The target is an Xcc1710-like domain-containing protein from Gammaproteobacteria.

Target sequence: MNFSLADSADGFNIQAFEPGEIRINERIFTRNLILTPEKLLEDWPAEDVASLQDTHFEAILELAPDILLLGTGERQIFPSAACYANLMSRRIGIEIMDTAAACRTYNILAAEDRRVAAALLLR

Starting nanobody (VHH) sequence, with each chain numbered sequentially: QVQLQESGGGLVQPGGSLRLSCAASGFTISGYVMSWVRQAPEKGLEWVSTIRGHRGIIYYKDSVKGRFTVSRDNAKNTLYLQMNSLKPEDAAQYYCARSRGWAPPSDTSAIRLRGQGTQVTVSS

Predicted structure:
């Protein structure tokens, strides 16, 4: 997996979100992605909540955040618990919410220096 | 106002024990990366131990493994370092610290907040 590294002293910051489009550090992304303040994976292969599998969370296991925010698109949709069970065994907390809420929560937690990652379905 | 206050330092003989405490105010320690670091005279800051996240993932510097135990009491918002089998090389000013969440545990340059410290002296 290839992560982009943040160039800014404050790391990756979500500046704007609407369904299908997210602006991070003055760049526009239209594909589903994972980010932390230090790293960005813009080619996250997850398509939607219904198709999530444990393999879609391998990048999260590698990153080892304290908390993962899963943005499920325009509405909160709970995936099968089986797809994220390995996160729980690794002491990774998961919070599931619509993607707009995940963006706001990510910015708050990152500004508090928390060890947060966000995995975002843009639609 | 956020702050950290260390206590529990003192003079002990080699092989002795001390328990350090770090009281936090203005934030909840269980949500953050919390560390013990130390500084001996004329030396740089040295990482000792880290506890992070609500589930309490713990790391130790190799030279203190088995002798030191980091813990916390979330109800008291207090971090502890139990130091057993103390050696002369453990003598230092000890600080508790809050660091950036994504910094490596041993990276003392990522400290965002620390207290004034408490002195540990080991001598016969």
């Amino acid at each position: 997996m290839n992560f982009s590294l943040a160039d800014s002293a404050d790391g990756f910051n979500i500046q704007a979100f609407e369904p299908g489009e997210i602006r991070i550090n003055e760049r526009i992304f239209t594909r589903n992605l994972i980010l932390t303040p230090e790293k960005l994976l813009e080619d996250w292969p997850a398509e939607d909540v219904a198709s999530l599998q444990d393999t879609h969370f391998e990048a999260i296991l590698e990153l080892a955040p304290d908390i993962l925010l899963l943005g499920t698109g325009e509405r909160q949709i709970f995936p099968s618990a089986a797809c994220y069970a390995n996160l729980m065994s690794r002491r990774i907390g998961i919070e599931i919410m619509d993607t707009a809420a995940a963006c706001r929560t990510y910015n708050i937690l990152a500004a508090e220096d928390r060890r947060v990652a966000a995995a975002l379905l843009l639609r | 106002q956020v702050q950290l206050q260390e206590s529990g330092g003192g003079l002990v003989q080699p092989g002795g024990s001390l328990r350090l405490s770090c009281a936090a105010s203005g934030f909840t320690i269980s949500g953050y990366v919390m560390s013990w670091v130390r500084q001996a005279p004329e030396k740089g800051l040295e990482w000792v131990s880290t506890i992070r996240g609500h589930r309490g993932i713990i790391y130790y510097k190799d030279s203190v493994k088995g002798r030191f135990t980091v813990s916390r009491d979330n109800a008291k918002n207090t971090l502890y370092l139990q130091m057993n089998s103390l050696k002369p090389e453990d003598a230092a000013q000890y600080y508790c610290a809050r660091s950036r969440g994504w910094a490596p545990p041993s990276d003392t340059s990522a400290i965002r907040l620390r207290g004034q410290g408490t002195q540990v002296t080991v001598s016969s």

However plausible, the structures and binding effects described here are computed, not measured.

## Trial 1

Mutating the binder's CDR3 loop from R to Y at position 98 and W to V at position 102 gives a large predicted loss. R98 only grazes target D113, whereas W102 lies against target T36, P37, E38, L63, P65, R115 and V116 and hydrogen-bonds to the V116 backbone. The variant has no reliable pose. Valine is probably too small to replace tryptophan, although neither mutation is isolated.

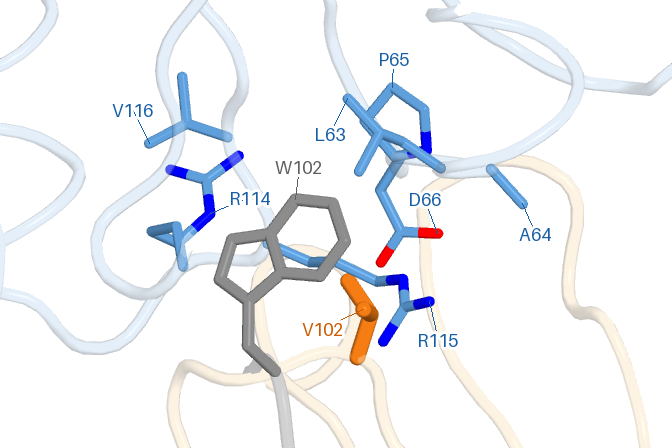
W to V at position 102, overlaid on the earlier pose, with the old side chain gray, the new one orange, and target residues including L63, P65 and V116 blue. These views use one predicted model apiece and draw its polar contacts as dashes; the text follows the consensus of the predictions, so the two can differ.

## Trial 2

With W to G at position 102 alone, predicted affinity falls sharply. Glycine removes both the broad ring surface and the side-chain hydrogen-bond donor, and no dependable complex emerges. This suggests that W102 anchors the binder.

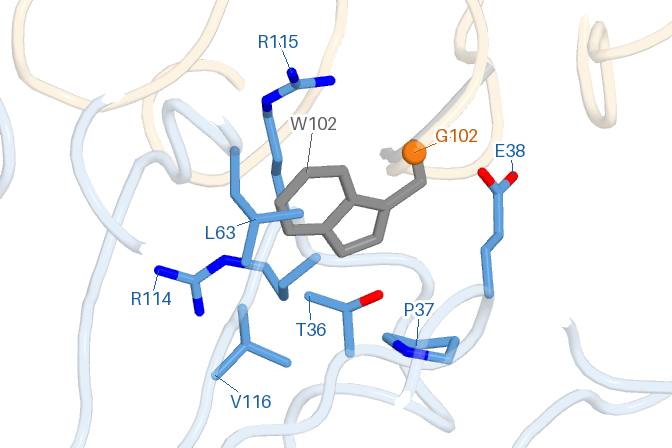
W to G at position 102, on the earlier pose beside target P37, L63 and V116.

## Trial 3

Combining I to Y at position 57 (CDR2) with S to I at position 99 (CDR3) is computed to be favorable, and both are carried forward. I57 has no persistent target contact, while tyrosine, longer and tipped with a hydroxyl, hydrogen-bonds to the backbone of target R90. Position 99 only brushes target D113 before and after. The new bond is a plausible cause, but the two contributions are not separated.

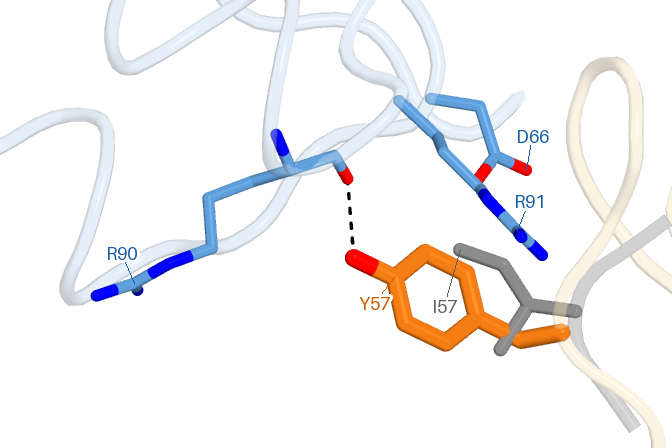
I to Y at position 57, with target D66, R90 and R91.

## Trial 4

I to H at position 99 and R to Y at position 112, both in CDR3, bring a large predicted loss against the best design so far. I99 hardly meets target D113, but binder R112 rests against it and forms a salt bridge. Neutral tyrosine cannot supply that charge pair, which may explain why the variant is not placed reliably.

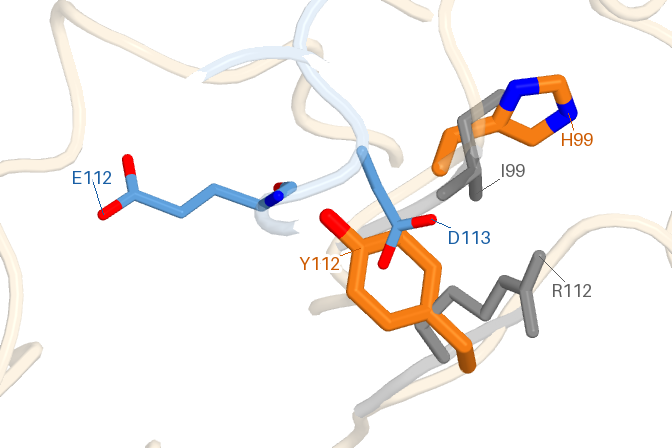
R to Y at position 112 and I to H at position 99, on the earlier pose beside target E112 and D113.

## Trial 5

G to E at position 56, in CDR2, leaves predicted affinity about the same and is not kept. Both residues only skim target R91, and the added negative charge forms no salt bridge with it.

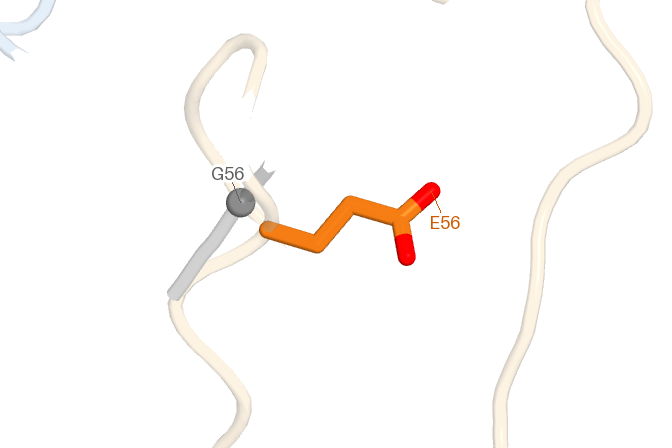
G to E at position 56, with no target residue close enough to be drawn.

## Trial 6

Predicted affinity falls steeply with W to G at position 102 and A to G at position 103. In CDR3, A103 has only marginal contact with target R115, while W102 is extensively engaged. No trustworthy pose remains, and trial 2 suggests that removing the tryptophan is enough to account for this.

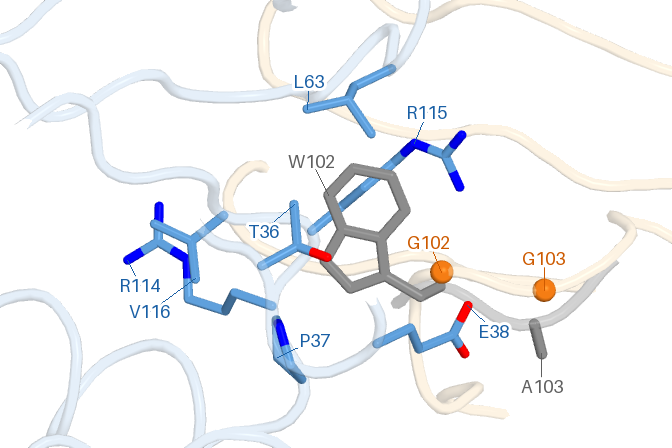
W to G at position 102 and A to G at position 103, on the earlier pose beside target P37, R115 and V116.

## Trial 7

W to L at position 102 together with R to S at position 112 is computed to be strongly unfavorable. Leucine is hydrophobic but lacks tryptophan's flat ring and hydrogen-bond donor, and serine cannot form the salt bridge to target D113. The variant's placement is uncertain, and either mutation could be responsible.

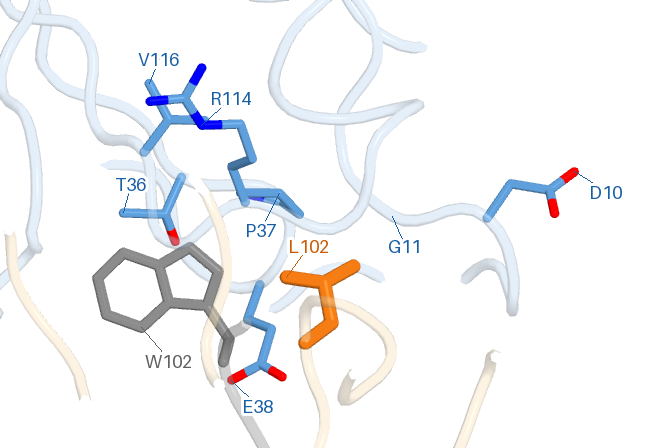
W to L at position 102, on the earlier pose beside target T36, P37, E38 and V116.

## Trial 8

W to Y at position 102 gives a predicted loss, milder than with glycine. Tyrosine keeps the hydrogen bond to the target V116 backbone and most of the packing, but no longer lies against target L63 and P65. The site appears to reward the greater reach of tryptophan's double ring.

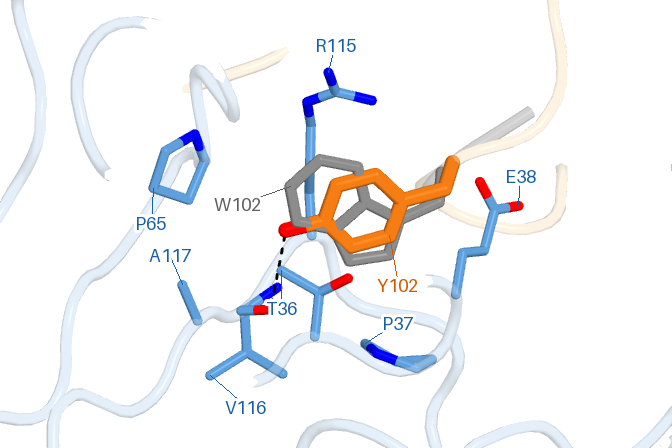
W to Y at position 102, with target P37, P65, R115 and V116.

## Trial 9

R to Y at position 52 (CDR2) and G to N at position 101 (CDR3) produce a large predicted loss. R52 forms a salt bridge with target D66 while sitting near the like-charged target R115. The backbone of binder G101 hydrogen-bonds to target D113 and R115, a close approach that may leave little room for a side chain. Without a reliable pose or separate variants, the cause is unresolved.

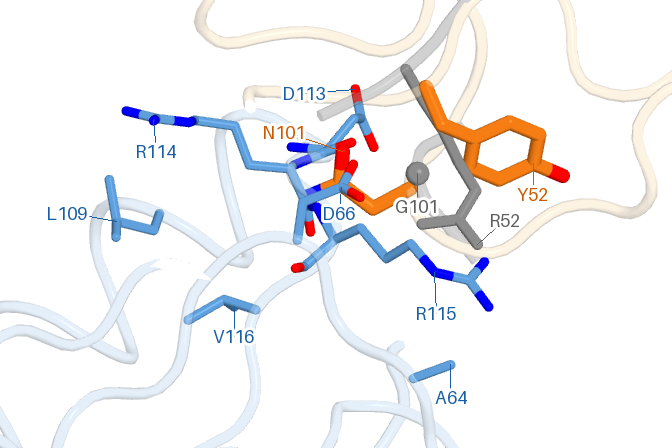
G to N at position 101 and R to Y at position 52, on the earlier pose beside target D66, D113 and R115.

## Trial 10

With R to D at position 52 and R to Q at position 55, both in CDR2, predicted affinity falls. D52 loses the salt bridge to target D66 and has no lasting contact. Q55 still lies against target R91 and adds backbone-mediated hydrogen bonds with target D66, R90 and R91, while binder H54 replaces G53 as a backbone partner of D66. The added bonds do not yield a better design, and the contacts do not show which mutation is costly.

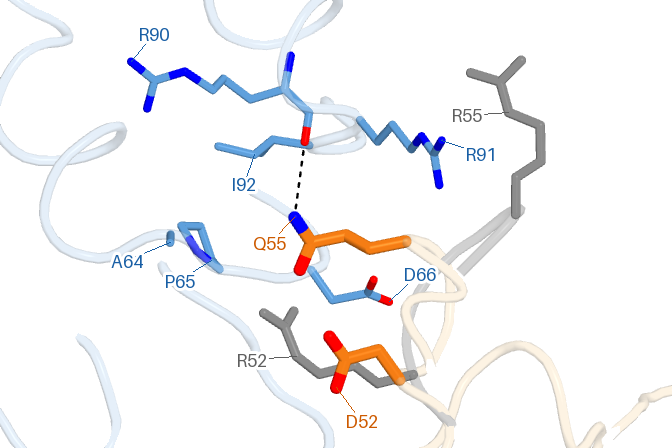
R to Q at position 55 and R to D at position 52, with the old binder overlaid on the new pose beside target D66, R90 and R91.

## Trial 11

W to G at position 102, now in the design carrying Y57 and I99, is again computed to be highly unfavorable. The tryptophan's packing is gone and no credible pose is found, so those two mutations apparently cannot compensate.

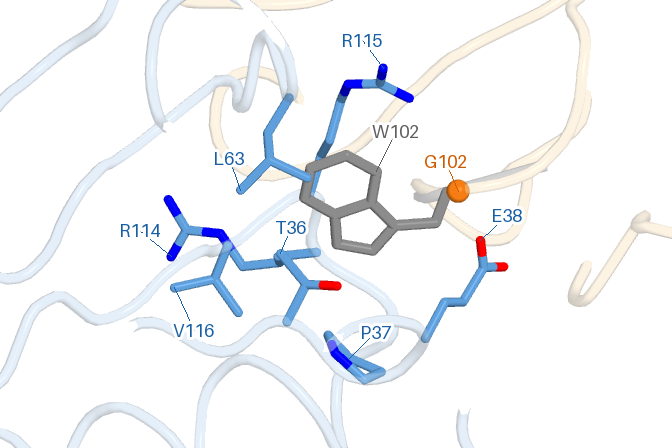
W to G at position 102, on the earlier pose beside target T36, L63 and V116.

## Trial 12

G to L at position 31 (CDR1) with W to M at position 102 makes predicted affinity fall sharply. G31 hydrogen-bonds through its backbone to target R114, and the variant's contacts cannot be assigned reliably. Given the other results at position 102, flexible, nonaromatic methionine is the likelier cause, though leucine is not tested alone.

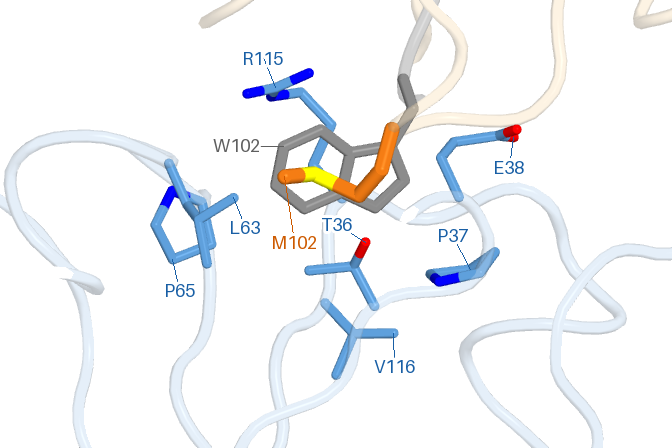
W to M at position 102, with target P37, L63, P65 and V116.

## Trial 13

G to W at position 31 is computed to be roughly neutral and is not retained. The backbone hydrogen bond to target R114 persists, and the new ring rests against that arginine. The position seems to accept bulk without benefiting from it.

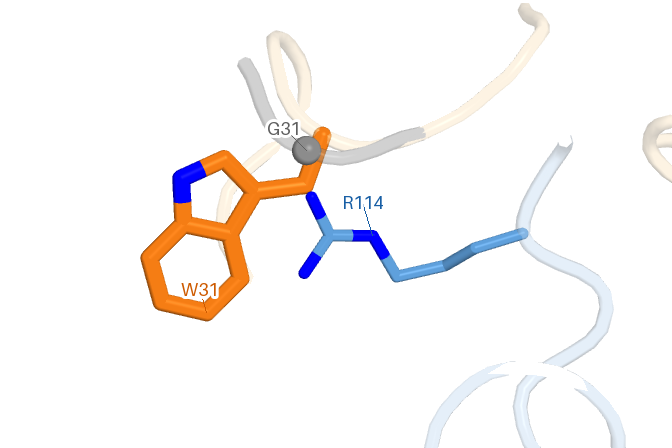
G to W at position 31, with target R114.

## Trial 14

With Y to F at position 32, in CDR1, predicted affinity rises, and this becomes the best design so far. The ring stays against target E112 and R114 but gives up a hydrogen bond to E112, while binder Y57 gains packing against target R90. The hydroxyl's bond may not have repaid the cost of shedding water, although the contacts do not settle this.

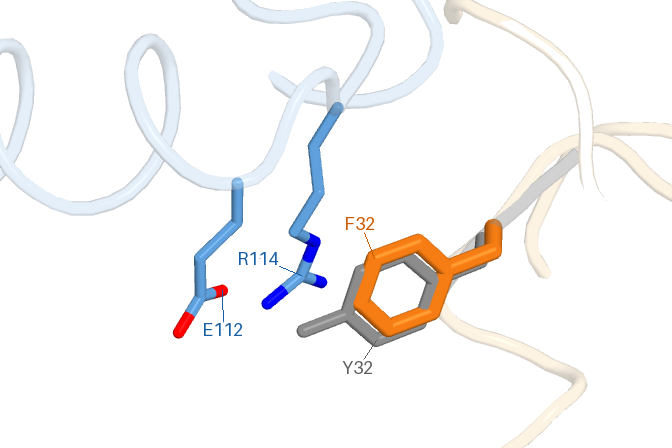
Y to F at position 32, with target E112 and R114.

## Trial 15

R to G at position 100 and R to L at position 112 cause a large predicted loss. These CDR3 arginines form salt bridges with target E38 and D113, respectively. Neither replacement is charged, and the variant lacks a well-defined pose, suggesting that at least one of the pairs matters.

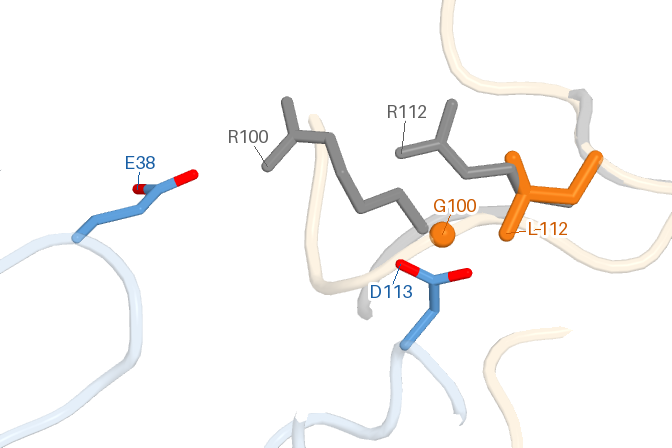
R to G at position 100 and R to L at position 112, on the earlier pose beside target E38 and D113.

## Trial 16

On its own, R to E at position 112 is computed to be strongly unfavorable. An acid replaces the salt-bridge partner of target D113, probably turning attraction into repulsion, and no reliable complex results. A need for positive charge here would also fit the tyrosine, serine and leucine variants.

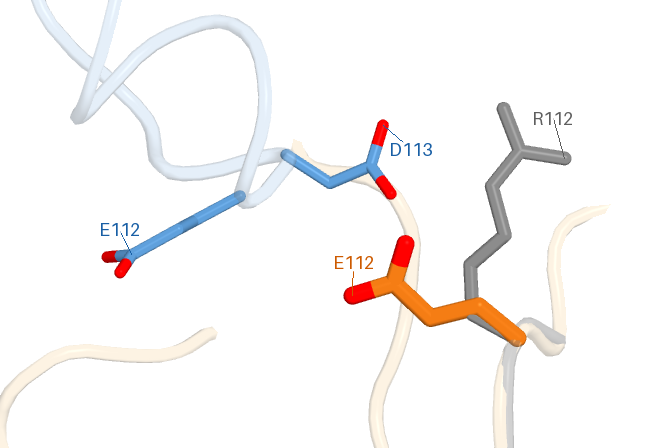
R to E at binder position 112, on the earlier pose beside target E112 and D113.

## Trial 17

R to E at position 52 gives a predicted gain and is kept. The binder loses its salt bridge to target D66 and a hydrogen bond to the target A64 backbone, and exchanges a like-charge neighbor, target R115, for another, D66. These local changes do not readily explain the result.

Elsewhere in CDR2, the backbones of H54 and R55 gain hydrogen bonds to target D66, and H54 settles against target G93. Binder G53 and G56 lose their backbone bonds to target D66 and R91, respectively. This reseating of the loop may be the benefit. However, a similar shift accompanies the predicted loss in trial 10, so any advantage may depend on keeping R55 or on having glutamate rather than aspartate.

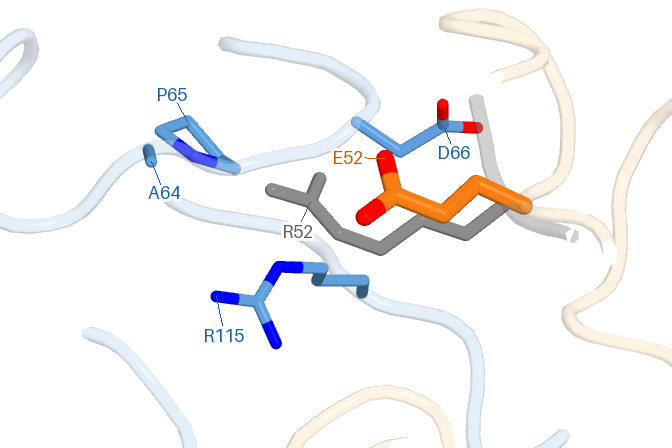
R to E at position 52, with target A64, P65, D66 and R115.

## Final design

The overall best design carries Y to F at position 32, R to E at position 52, I to Y at position 57 and S to I at position 99. It shows a large predicted gain over the start, and its interface is modelled with confidence.

Final sequence: QVQLQESGGGLVQPGGSLRLSCAASGFTISGFVMSWVRQAPEKGLEWVSTIEGHRGYIYYKDSVKGRFTVSRDNAKNTLYLQMNSLKPEDAAQYYCARIRGWAPPSDTSAIRLRGQGTQVTVSS

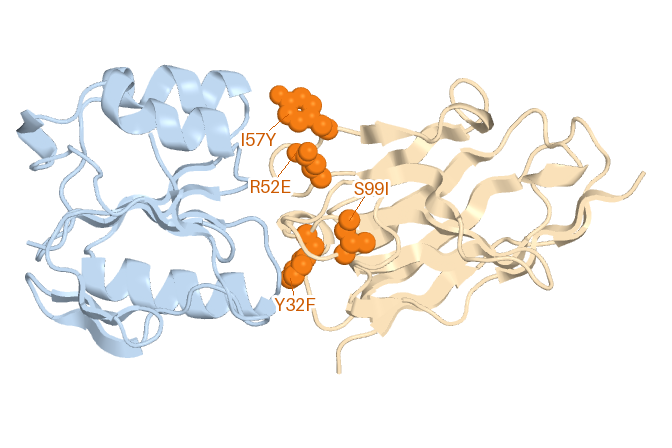
The whole final complex, with the target pale blue, the binder pale orange and the side chains that differ from the start as orange spheres.

## What the predictions favor

The predictions favor an interface carried by CDR3: tryptophan at position 102, spanning target P37, L63, P65 and V116, and arginine at position 112, paired with target D113. They also support keeping binder R100 opposite target E38 and glycine at position 101, although these are mutated only in combination.

Around this core, they favor phenylalanine over tyrosine at position 32, against target E112 and R114. In CDR2, they favor glutamate at position 52 with R55 retained, and tyrosine at position 57, tested only with I99, reaching the target R90 backbone.

The changes to avoid are a smaller side chain at position 102, even an aromatic one, and loss of the positive charge at position 112. Tryptophan at position 31 and glutamate at position 56 bring no predicted benefit.